The target is a DUF4365 domain-containing protein from Gammaproteobacteria.

Target sequence: MPQYKRKRRTRELMIADLSTNHIEYFALKAGFSIEKLEVDYGYDVRLYTYNNDGEFENGTIYFQLKATDNIDQYRLKSGGFSFPIEKKHLETWLKEIEPVILILFDAQEEKAYWVYLQLYFEQQNIFFDAIQTERFSVHLNEVVDVDAIRKWRNYKNSLFSQLYGHIKRHV

Starting minibinder sequence: GIEGMSIDELLEELDEITKRLNDDSADRAYNIALYIAEHNDPEDAEDVLDEVAEYVEKNPDSKDAKRLYELVKRLLEILEERASQ

Structure prediction before any mutation:
Amino acid sequence: MPQYKRKRRTRELMIADLSTNHIEYFALKAGFSIEKLEVDYGYDVRLYTYNNDGEFENGTIYFQLKATDNIDQYRLKSGGFSFPIEKKHLETWLKEIEPVILILFDAQEEKAYWVYLQLYFEQQNIFFDAIQTERFSVHLNEVVDVDAIRKWRNYKNSLFSQLYGHIKRHV
Amino acid sequence: GIEGMSIDELLEELDEITKRLNDDSADRAYNIALYIAEHNDPEDAEDVLDEVAEYVEKNPDSKDAKRLYELVKRLLEILEERASQ
């Protein structure tokens, strides 16, 4: 009789869950909350923020989480990490209005690094339509901690403050 | 010839070769080559070329591995020339 295979909780699934837990821990310490997204449109987690009175703030922050057991695959001698992103995924992420944070989680050291994708490309003066390669490498050098969470809130709030009164909803 | 290739053309061929090799070492070389091209960072340049040279030694019958080395080397030569201008 042929042997069937049972579904397995792979190491890949375990470290993906650990990366989500790692981000949630720091979000909770900052007084915020996350939502694990069940529909896979290129984002894994969404962060909700609250003001000092505990009131919900408009807008969220999206996250793409990448967990690895071999962070040296991405390590640069000059410092930080270089992570390749397929151009097709960048189209979705860079056209998103709300901030998209890429997280690289080192499952061995239990430490995460981050980059704000829209800001990264803006500071490099790189526009999506100008990218000619199938992949683009981004640099991560910032460690995820409570201060990073608060910085992400500030990015989102500053963005929404700029958008207020400048967008028409009627067509 | 390789001597007349632009950075974009070199990166396109690097992408094709690394897909054919389907190997972590080749993927790392391509990823670092992309980073160097995007940031003009010579500090990582010597290291990646040494890594690819070692990869070629381990795969002496692979024409794609040898081509990977030549493409990475040419990319670094172009970037070095730009840095000196």
């Amino acid at each position: 009789m042929p042997q069937y295979k049972r579904k397995r909780r792979t190491r890949e699934l375990m470290i993906a869950d650990l990366s989500t837990n790692h981000i949630e821990y720091f979000a909770l310490k900052a007084g915020f909350s996350i939502e694990k997204l069940e529909v896979d449109y290129g984002y894994d987690v969404r962060l909700y923020t609250y003001n000092n009175d505990g009131e919900f703030e408009n807008g969220t922050i999206y996250f793409q989480l990448k967990a690895t057991d071999n962070i040296d695959q991405y390590r640069l001698k000059s410092g930080g990490f270089s992570f390749p992103i397929e151009k097709k995924h960048l189209e979705t992420w860079l056209k998103e209005i709300e901030p998209v944070i890429l997280i690289l989680f080192d499952a061995q050291e239990e430490k995460a690094y981050w980059v704000y994708l829209q800001l990264y490309f803006e500071q490099q003066n790189i526009f999506f339509d100008a990218i000619q390669t199938e992949r683009f490498s981004v640099h991560l050098n910032e460690v995820v901690d409570v201060d990073a969470i608060r910085k992400w809130r500030n990015y989102k709030n500053s963005l929404f403050s700029q958008l207020y009164g400048h967008i028409k909803r009627h067509v | 010839g390789i001597e007349g290739m632009s950075i974009d053309e070199l990166l396109e061929e690097l992408d094709e070769i690394t897909k054919r090799l389907n190997d972590d070492s080749a993927d790392r070389a391509y990823n670092i080559a992309l980073y160097i091209a995007e940031h003009n960072d010579p500090e990582d340049a010597e290291d990646v070329l040494d890594e690819v040279a070692e990869y070629v030694e381990k795969n002496p019958d692979s024409k794609d591995a040898k081509r990977l080395y030549e493409l990475v080397k040419r990319l670094l030569e172009i970037l070095e020339e730009r840095a000196s201008q």

All structures and binding outcomes here are computed predictions, not measurements.

The starting binder is the first template. Its Glu38, in helix 2, rests on target Phe136 and Ser137 and hydrogen-bonds to the Ser137 backbone. Is p.Glu38Gln predicted to be affinity-enhancing, affinity-reducing or neutral?

Affinity-enhancing, so this mutant becomes the template. Gln38 keeps those contacts and also reaches target Ile131. A neutral amide probably suits these hydrophobic neighbors better than a charged carboxylate.

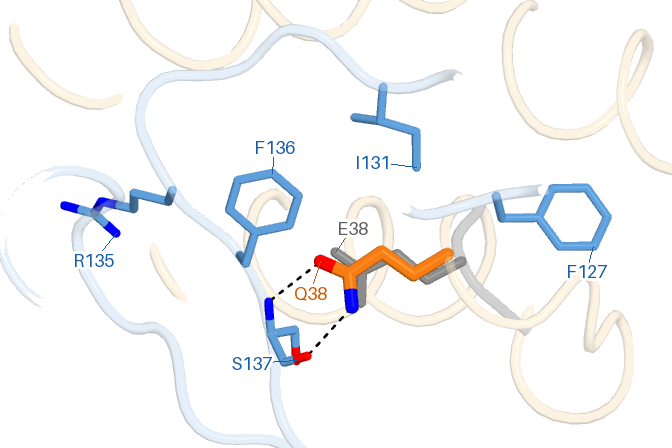
The p.Glu38Gln site, with the old side chain gray, the new one orange, and target residues including Ile131, Phe136 and Ser137 blue. Only one of the repeated predictions is pictured each time, with dashes for its possible hydrogen bonds; the text follows the consensus of the predictions, so the two can differ.

Binder Gln38 touches target Ile131, Phe136 and Ser137, while Asp41, in a binder loop, only grazes target Ser78. Would p.Gln38Met with p.Asp41Ala hurt the binder's grip?

No, predicted binding holds steady, and the template stays. Met38 gives up the backbone hydrogen bond but adds target Ile126, and Ala41 makes no lasting contact. Extra hydrophobic packing may offset the lost bond.

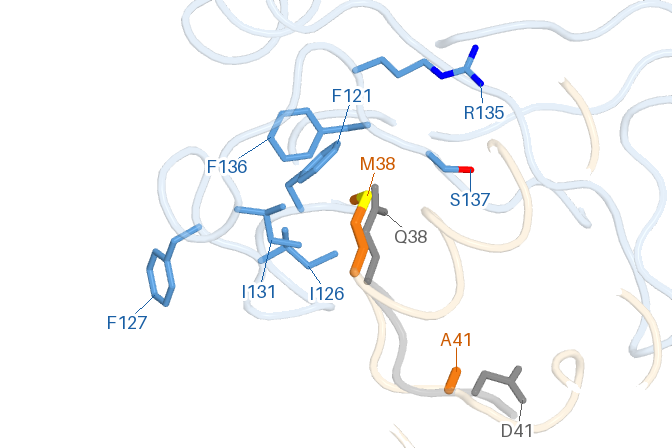
The p.Gln38Met and p.Asp41Ala mutant, with target Ile126, Ile131, Phe136 and Ser137.

Tyr35, in the binder's second helix, lies against target Leu76, Ser82 and His139. Does p.Tyr35Glu give the target a stronger partner than the template?

No, a weaker one is predicted. Glu35 hydrogen-bonds to target Ser82, Ser137 and His139 but leaves Leu76. The new bonds apparently cannot replace the ring's broad packing surface.

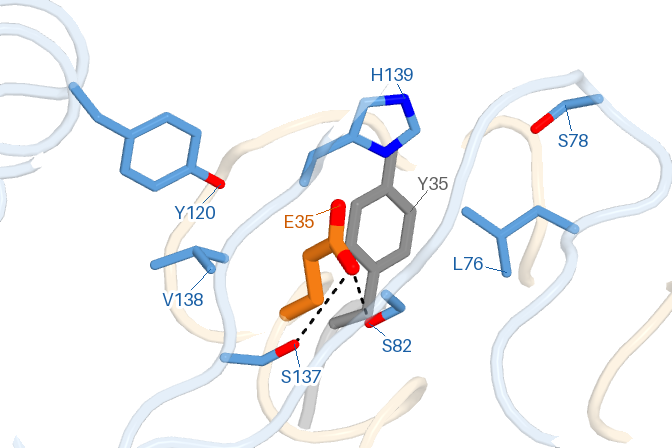
The p.Tyr35Glu site, with target Leu76, Ser82, Ser137 and His139.

One turn along, binder His39 hydrogen-bonds to target Tyr120. Does p.His39Tyr tend to improve or spoil binding?

It is predicted to improve it, and this mutant is the new template. Tyr39 keeps the Tyr120 bond and adds one to the backbone of target Ser137, probably thanks to its longer reach. Elsewhere, salt bridges appear, including binder Asp15 to target Arg135 and binder Glu46 to target Lys77.

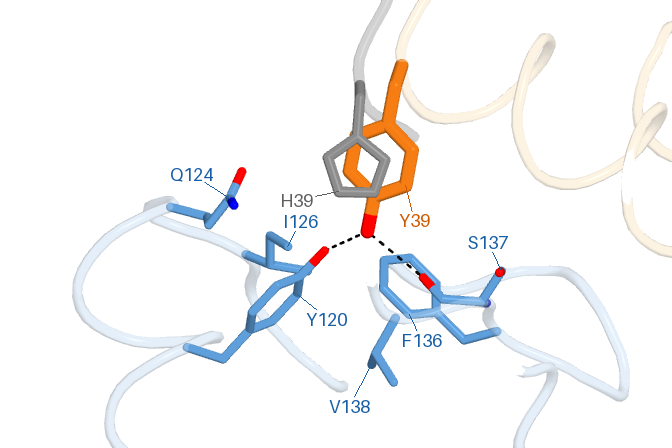
The p.His39Tyr site, with target Tyr120, Phe136 and Ser137.

Binder Ile32, also in helix 2, just brushes target Arg75 and Leu76. Does p.Ile32Val raise predicted affinity, lower it or leave it alone?

It lowers it, so Ile32 stays. The shorter valine has no consistent contact with the target. Even a light touch may matter here, though so small a change in contacts explains little.

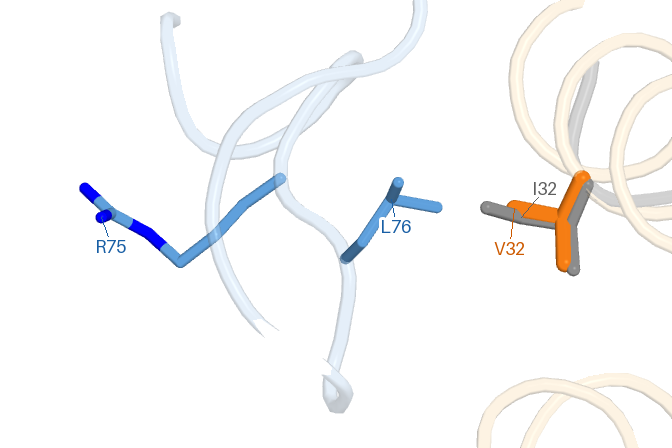
The p.Ile32Val site, with target Arg75 and Leu76.

In helix 3, binder Glu43 sits against the target's loop residues Lys77 and Ser78. Would p.Glu43Met loosen the binder's hold?

Yes, predicted binding weakens sharply. Met43 touches the same residues, but binder Asp41 loses its hydrogen bond to Ser78, and binder Asp44 its bond to the Ser78 backbone. Removing a negative charge near Lys77 may unsettle this polar patch.

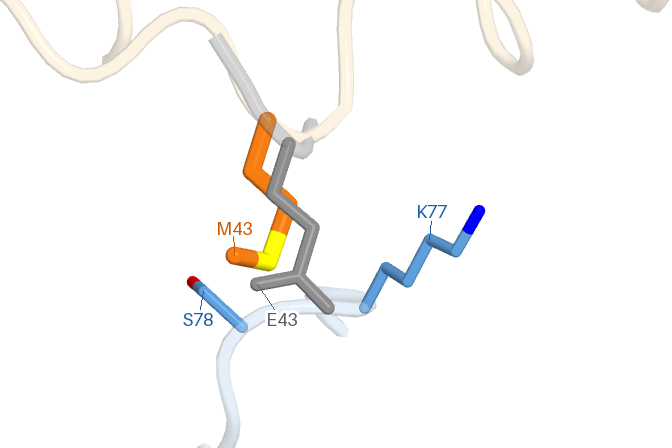
The p.Glu43Met site, with target Lys77 and Ser78.

Binder Lys19, in helix 1, forms a salt bridge with target Glu134, and Asp27, in helix 2, skims target Gln73. Do p.Lys19Arg and p.Asp27Asn together make a stronger partner?

Yes, a stronger one is predicted, and both mutations enter the template. Arg19 bridges to target Glu86 instead, despite the like charge of target Arg135 nearby, and Asn27 hydrogen-bonds to Gln73. Binder Asn31 trades its bonds to target Ser82 for one to the Gln73 backbone and packing on Tyr74. Either mutation, or both, could be responsible.

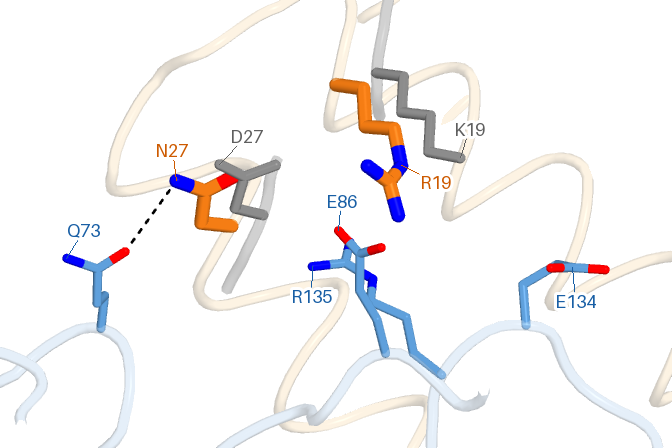
The p.Lys19Arg and p.Asp27Asn mutant, with target Gln73, Glu86, Glu134 and Arg135.

In helix 1, binder Asp8 lightly touches target Gln132 and Thr133, while Arg19 pairs with target Glu86. Does p.Asp8Asn with p.Arg19Glu improve or spoil predicted binding?

It seems to do neither, and the template is unchanged. Asn8 hydrogen-bonds to Gln132, and Glu19 forms a salt bridge with target Arg135. With both an acid and a base within reach, position 19 may be able to use either charge.

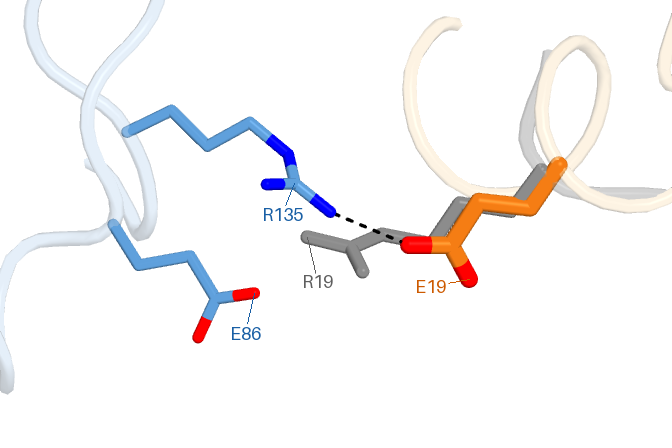
The p.Arg19Glu site, with target Glu86 and Arg135.

The ring of binder Tyr35 still covers target Leu76, Ser82 and His139. Would you class p.Tyr35Gly as affinity-enhancing, affinity-reducing or neutral?

Strongly affinity-reducing, by prediction. Gly35 manages only a faint contact with target Ser137, and binder Asn27 and Asn31 lose their bonds to target Gln73. Removing the ring probably leaves a gap, and glycine may also destabilize the helix.

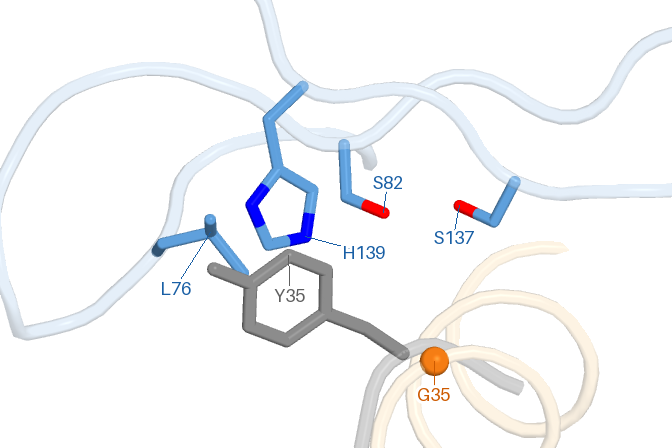
The p.Tyr35Gly site, with target Leu76, Ser82, Ser137 and His139.

Binder Asp24, in helix 2, rests on target Asn70 and hydrogen-bonds to it. Would p.Asp24Val, combined with p.Tyr35Gly at the ring over target Leu76, Ser82 and His139, hurt the grip?

Yes, the modelled grip is much weaker. Val24 lies against target Asn70 and Gln73 without the hydrogen bond, and Gly35 again makes almost no contact. The glycine is very costly alone, so it could account for the loss.

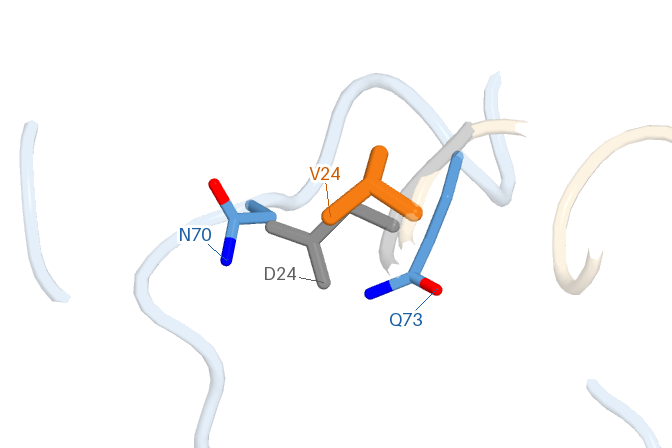
The p.Asp24Val site, with target Asn70 and Gln73.

Binder Gln38 rests on target Phe136 and Ser137, and Tyr39 hydrogen-bonds to target Tyr120. Both also bond to the Ser137 backbone. Does p.Gln38Val with p.Tyr39Trp offer the target a stronger partner?

No, a far weaker one is predicted. Val38 touches only Phe136, Trp39 lies against target Gln124 and Ile126, and their hydrogen bonds to the target are gone. Losing these anchors together is a plausible cause, though the blame cannot be divided.

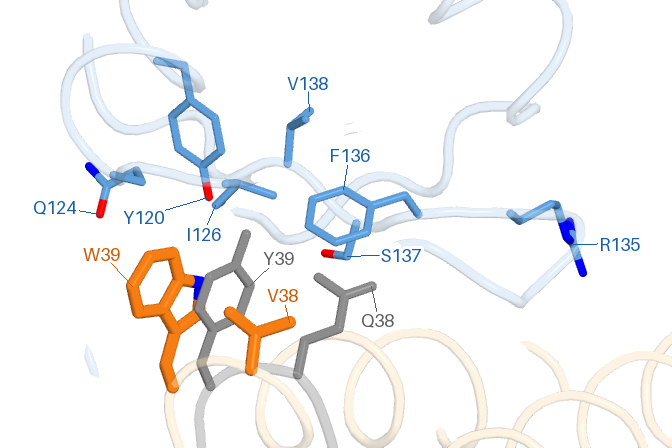
The p.Gln38Val and p.Tyr39Trp mutant, with target Tyr120, Gln124, Ile126, Phe136 and Ser137.

Binder Asp44, in helix 3, nestles against target Leu76 and Ser78, hydrogen-bonding to the Ser78 side chain and the backbone of Lys77 and Ser78. Does p.Asp44Arg tend to improve or spoil binding?

It is predicted to spoil it badly. Arg44 scarcely reaches Leu76 and Ser78, and binder Glu43 and Glu46 lose contact with Lys77. A short carboxylate can accept bonds from the loop's backbone amides, whereas arginine cannot and probably repels Lys77.

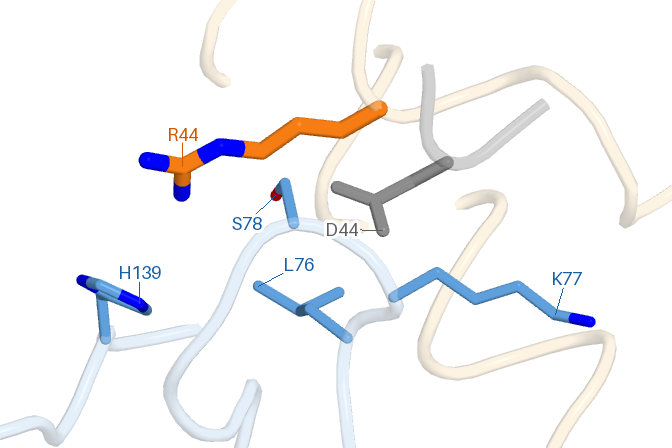
The p.Asp44Arg site, with target Leu76, Lys77 and Ser78.

Binder Arg19 pairs with target Glu86, and binder Asp41 sits at the fringe of target Ser78. Are p.Arg19Lys and p.Asp41Arg together expected to enhance affinity, reduce it or be neutral?

They are expected to reduce it. Lys19 returns to target Glu134, Arg41 still only grazes Ser78, and binder Asn27 loses its bond to target Gln73. The switched salt bridge or the added positive charge near target Lys77 could be at fault.

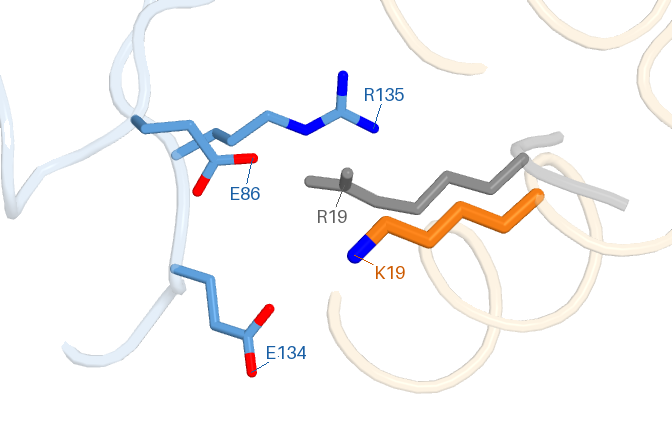
The p.Arg19Lys site, with target Glu86, Glu134 and Arg135.

Binder Asp24 still touches and hydrogen-bonds to target Asn70. Would p.Asp24Val on its own hurt the binder's grip?

No, predicted binding holds steady, and the template keeps Asp24. Val24 stays against Asn70 without the hydrogen bond, which therefore seems dispensable. This also points to p.Tyr35Gly as the cause of the earlier double mutant's loss.

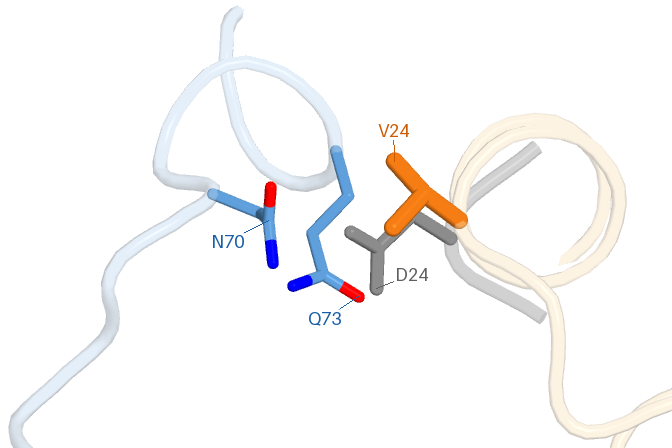
The p.Asp24Val site, with target Asn70 and Gln73.

Binder Tyr30, in helix 2, leans on target Arg135, and Glu43 lies against target Lys77 and Ser78. Does p.Tyr30Leu with p.Glu43Asp yield a stronger partner than the template?

No, the predicted partner is much weaker. Leu30 hardly touches Arg135, and Asp43 retains only a trace of contact with Lys77. Aromatic rings pack well against arginine, and aspartate may be too short despite keeping the charge, but neither effect is isolated.

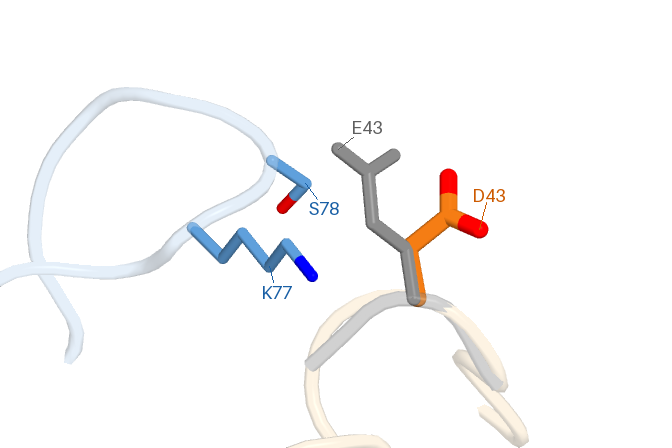
The p.Glu43Asp site, with target Lys77 and Ser78.

In helix 1, binder Leu11 rests on target Thr133, and Arg19 bridges to target Glu86. Does p.Leu11Ser with p.Arg19Tyr improve or spoil modelled binding?

It spoils it severely. Ser11 keeps touching Thr133 and hydrogen-bonds to the backbone of target Glu134, but Tyr19 finds no stable partner. Binder Asn27 and Asn31 also release target Gln73. The lost salt bridge, the lost leucine bulk or both may shift the binder.

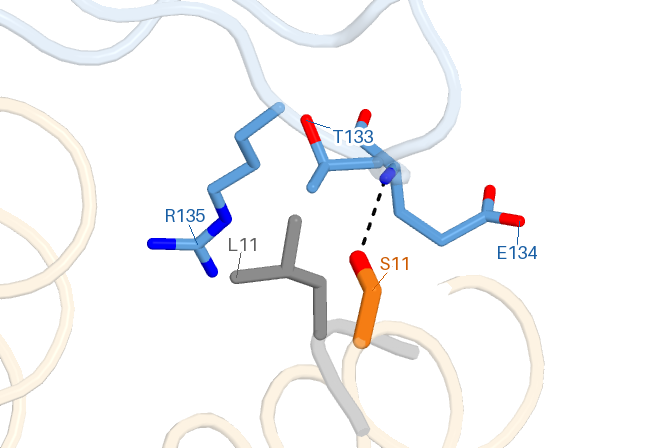
The p.Leu11Ser site, with the old binder laid onto the new pose beside target Thr133, Glu134 and Arg135.

Binder Asp15, in helix 1, forms a salt bridge with target Arg135, a turn away from binder Arg19 and its bridge to target Glu86. Is p.Asp15Glu with p.Arg19Glu predicted to be affinity-enhancing, affinity-reducing or neutral?

Affinity-reducing, so the template stays. Both glutamates bridge to Arg135, but Glu15 also comes close to the like charge of target Glu134. Since Glu19 is tolerated alongside Asn8, that repulsion or competition for one arginine may explain the drop.

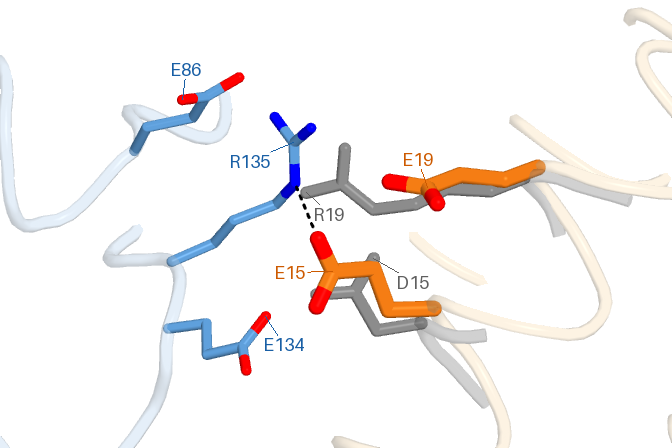
The p.Asp15Glu and p.Arg19Glu mutant, with target Glu86, Glu134 and Arg135.

The best design overall carries p.Lys19Arg, p.Asp27Asn, p.Glu38Gln and p.His39Tyr. It is predicted to bind far better than the starting binder, with a confidently modelled interface.

Final sequence: GIEGMSIDELLEELDEITRRLNDDSANRAYNIALYIAQYNDPEDAEDVLDEVAEYVEKNPDSKDAKRLYELVKRLLEILEERASQ

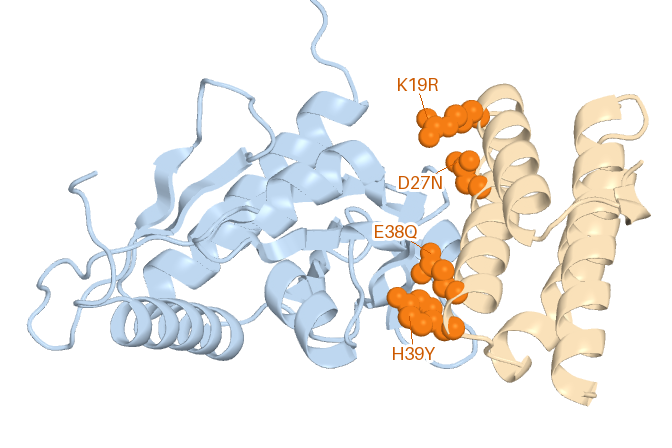
The whole final complex, with the target pale blue, the binder pale orange and the side chains that differ from the start as orange spheres.

What does this target want from a binder? The predictions favor an interface centered on helix 2, with a broad ring at binder position 35 covering target Leu76, Ser82 and His139. They favor a long, uncharged side chain such as glutamine at 38 against target Phe136, and a tyrosine at 39 that bonds to target Tyr120 and the Ser137 backbone. Isoleucine is preferred to valine at 32, while 24 accepts aspartate or valine.

In helix 3, they favor acids facing the target's Lys77 and Ser78 loop, particularly binder Glu43 and Asp44. Evidence from paired mutations also supports binder Arg19 near target Glu86, Asn27 at target Gln73, Leu11 on target Thr133, and Asp15 and Tyr30 at target Arg135.

The predictions argue against replacing the ring at 35 with glycine or glutamate, stripping the hydrogen bonds from 38 and 39 together, removing the charge at 43 or reversing it at 44, and placing glutamates at both 15 and 19.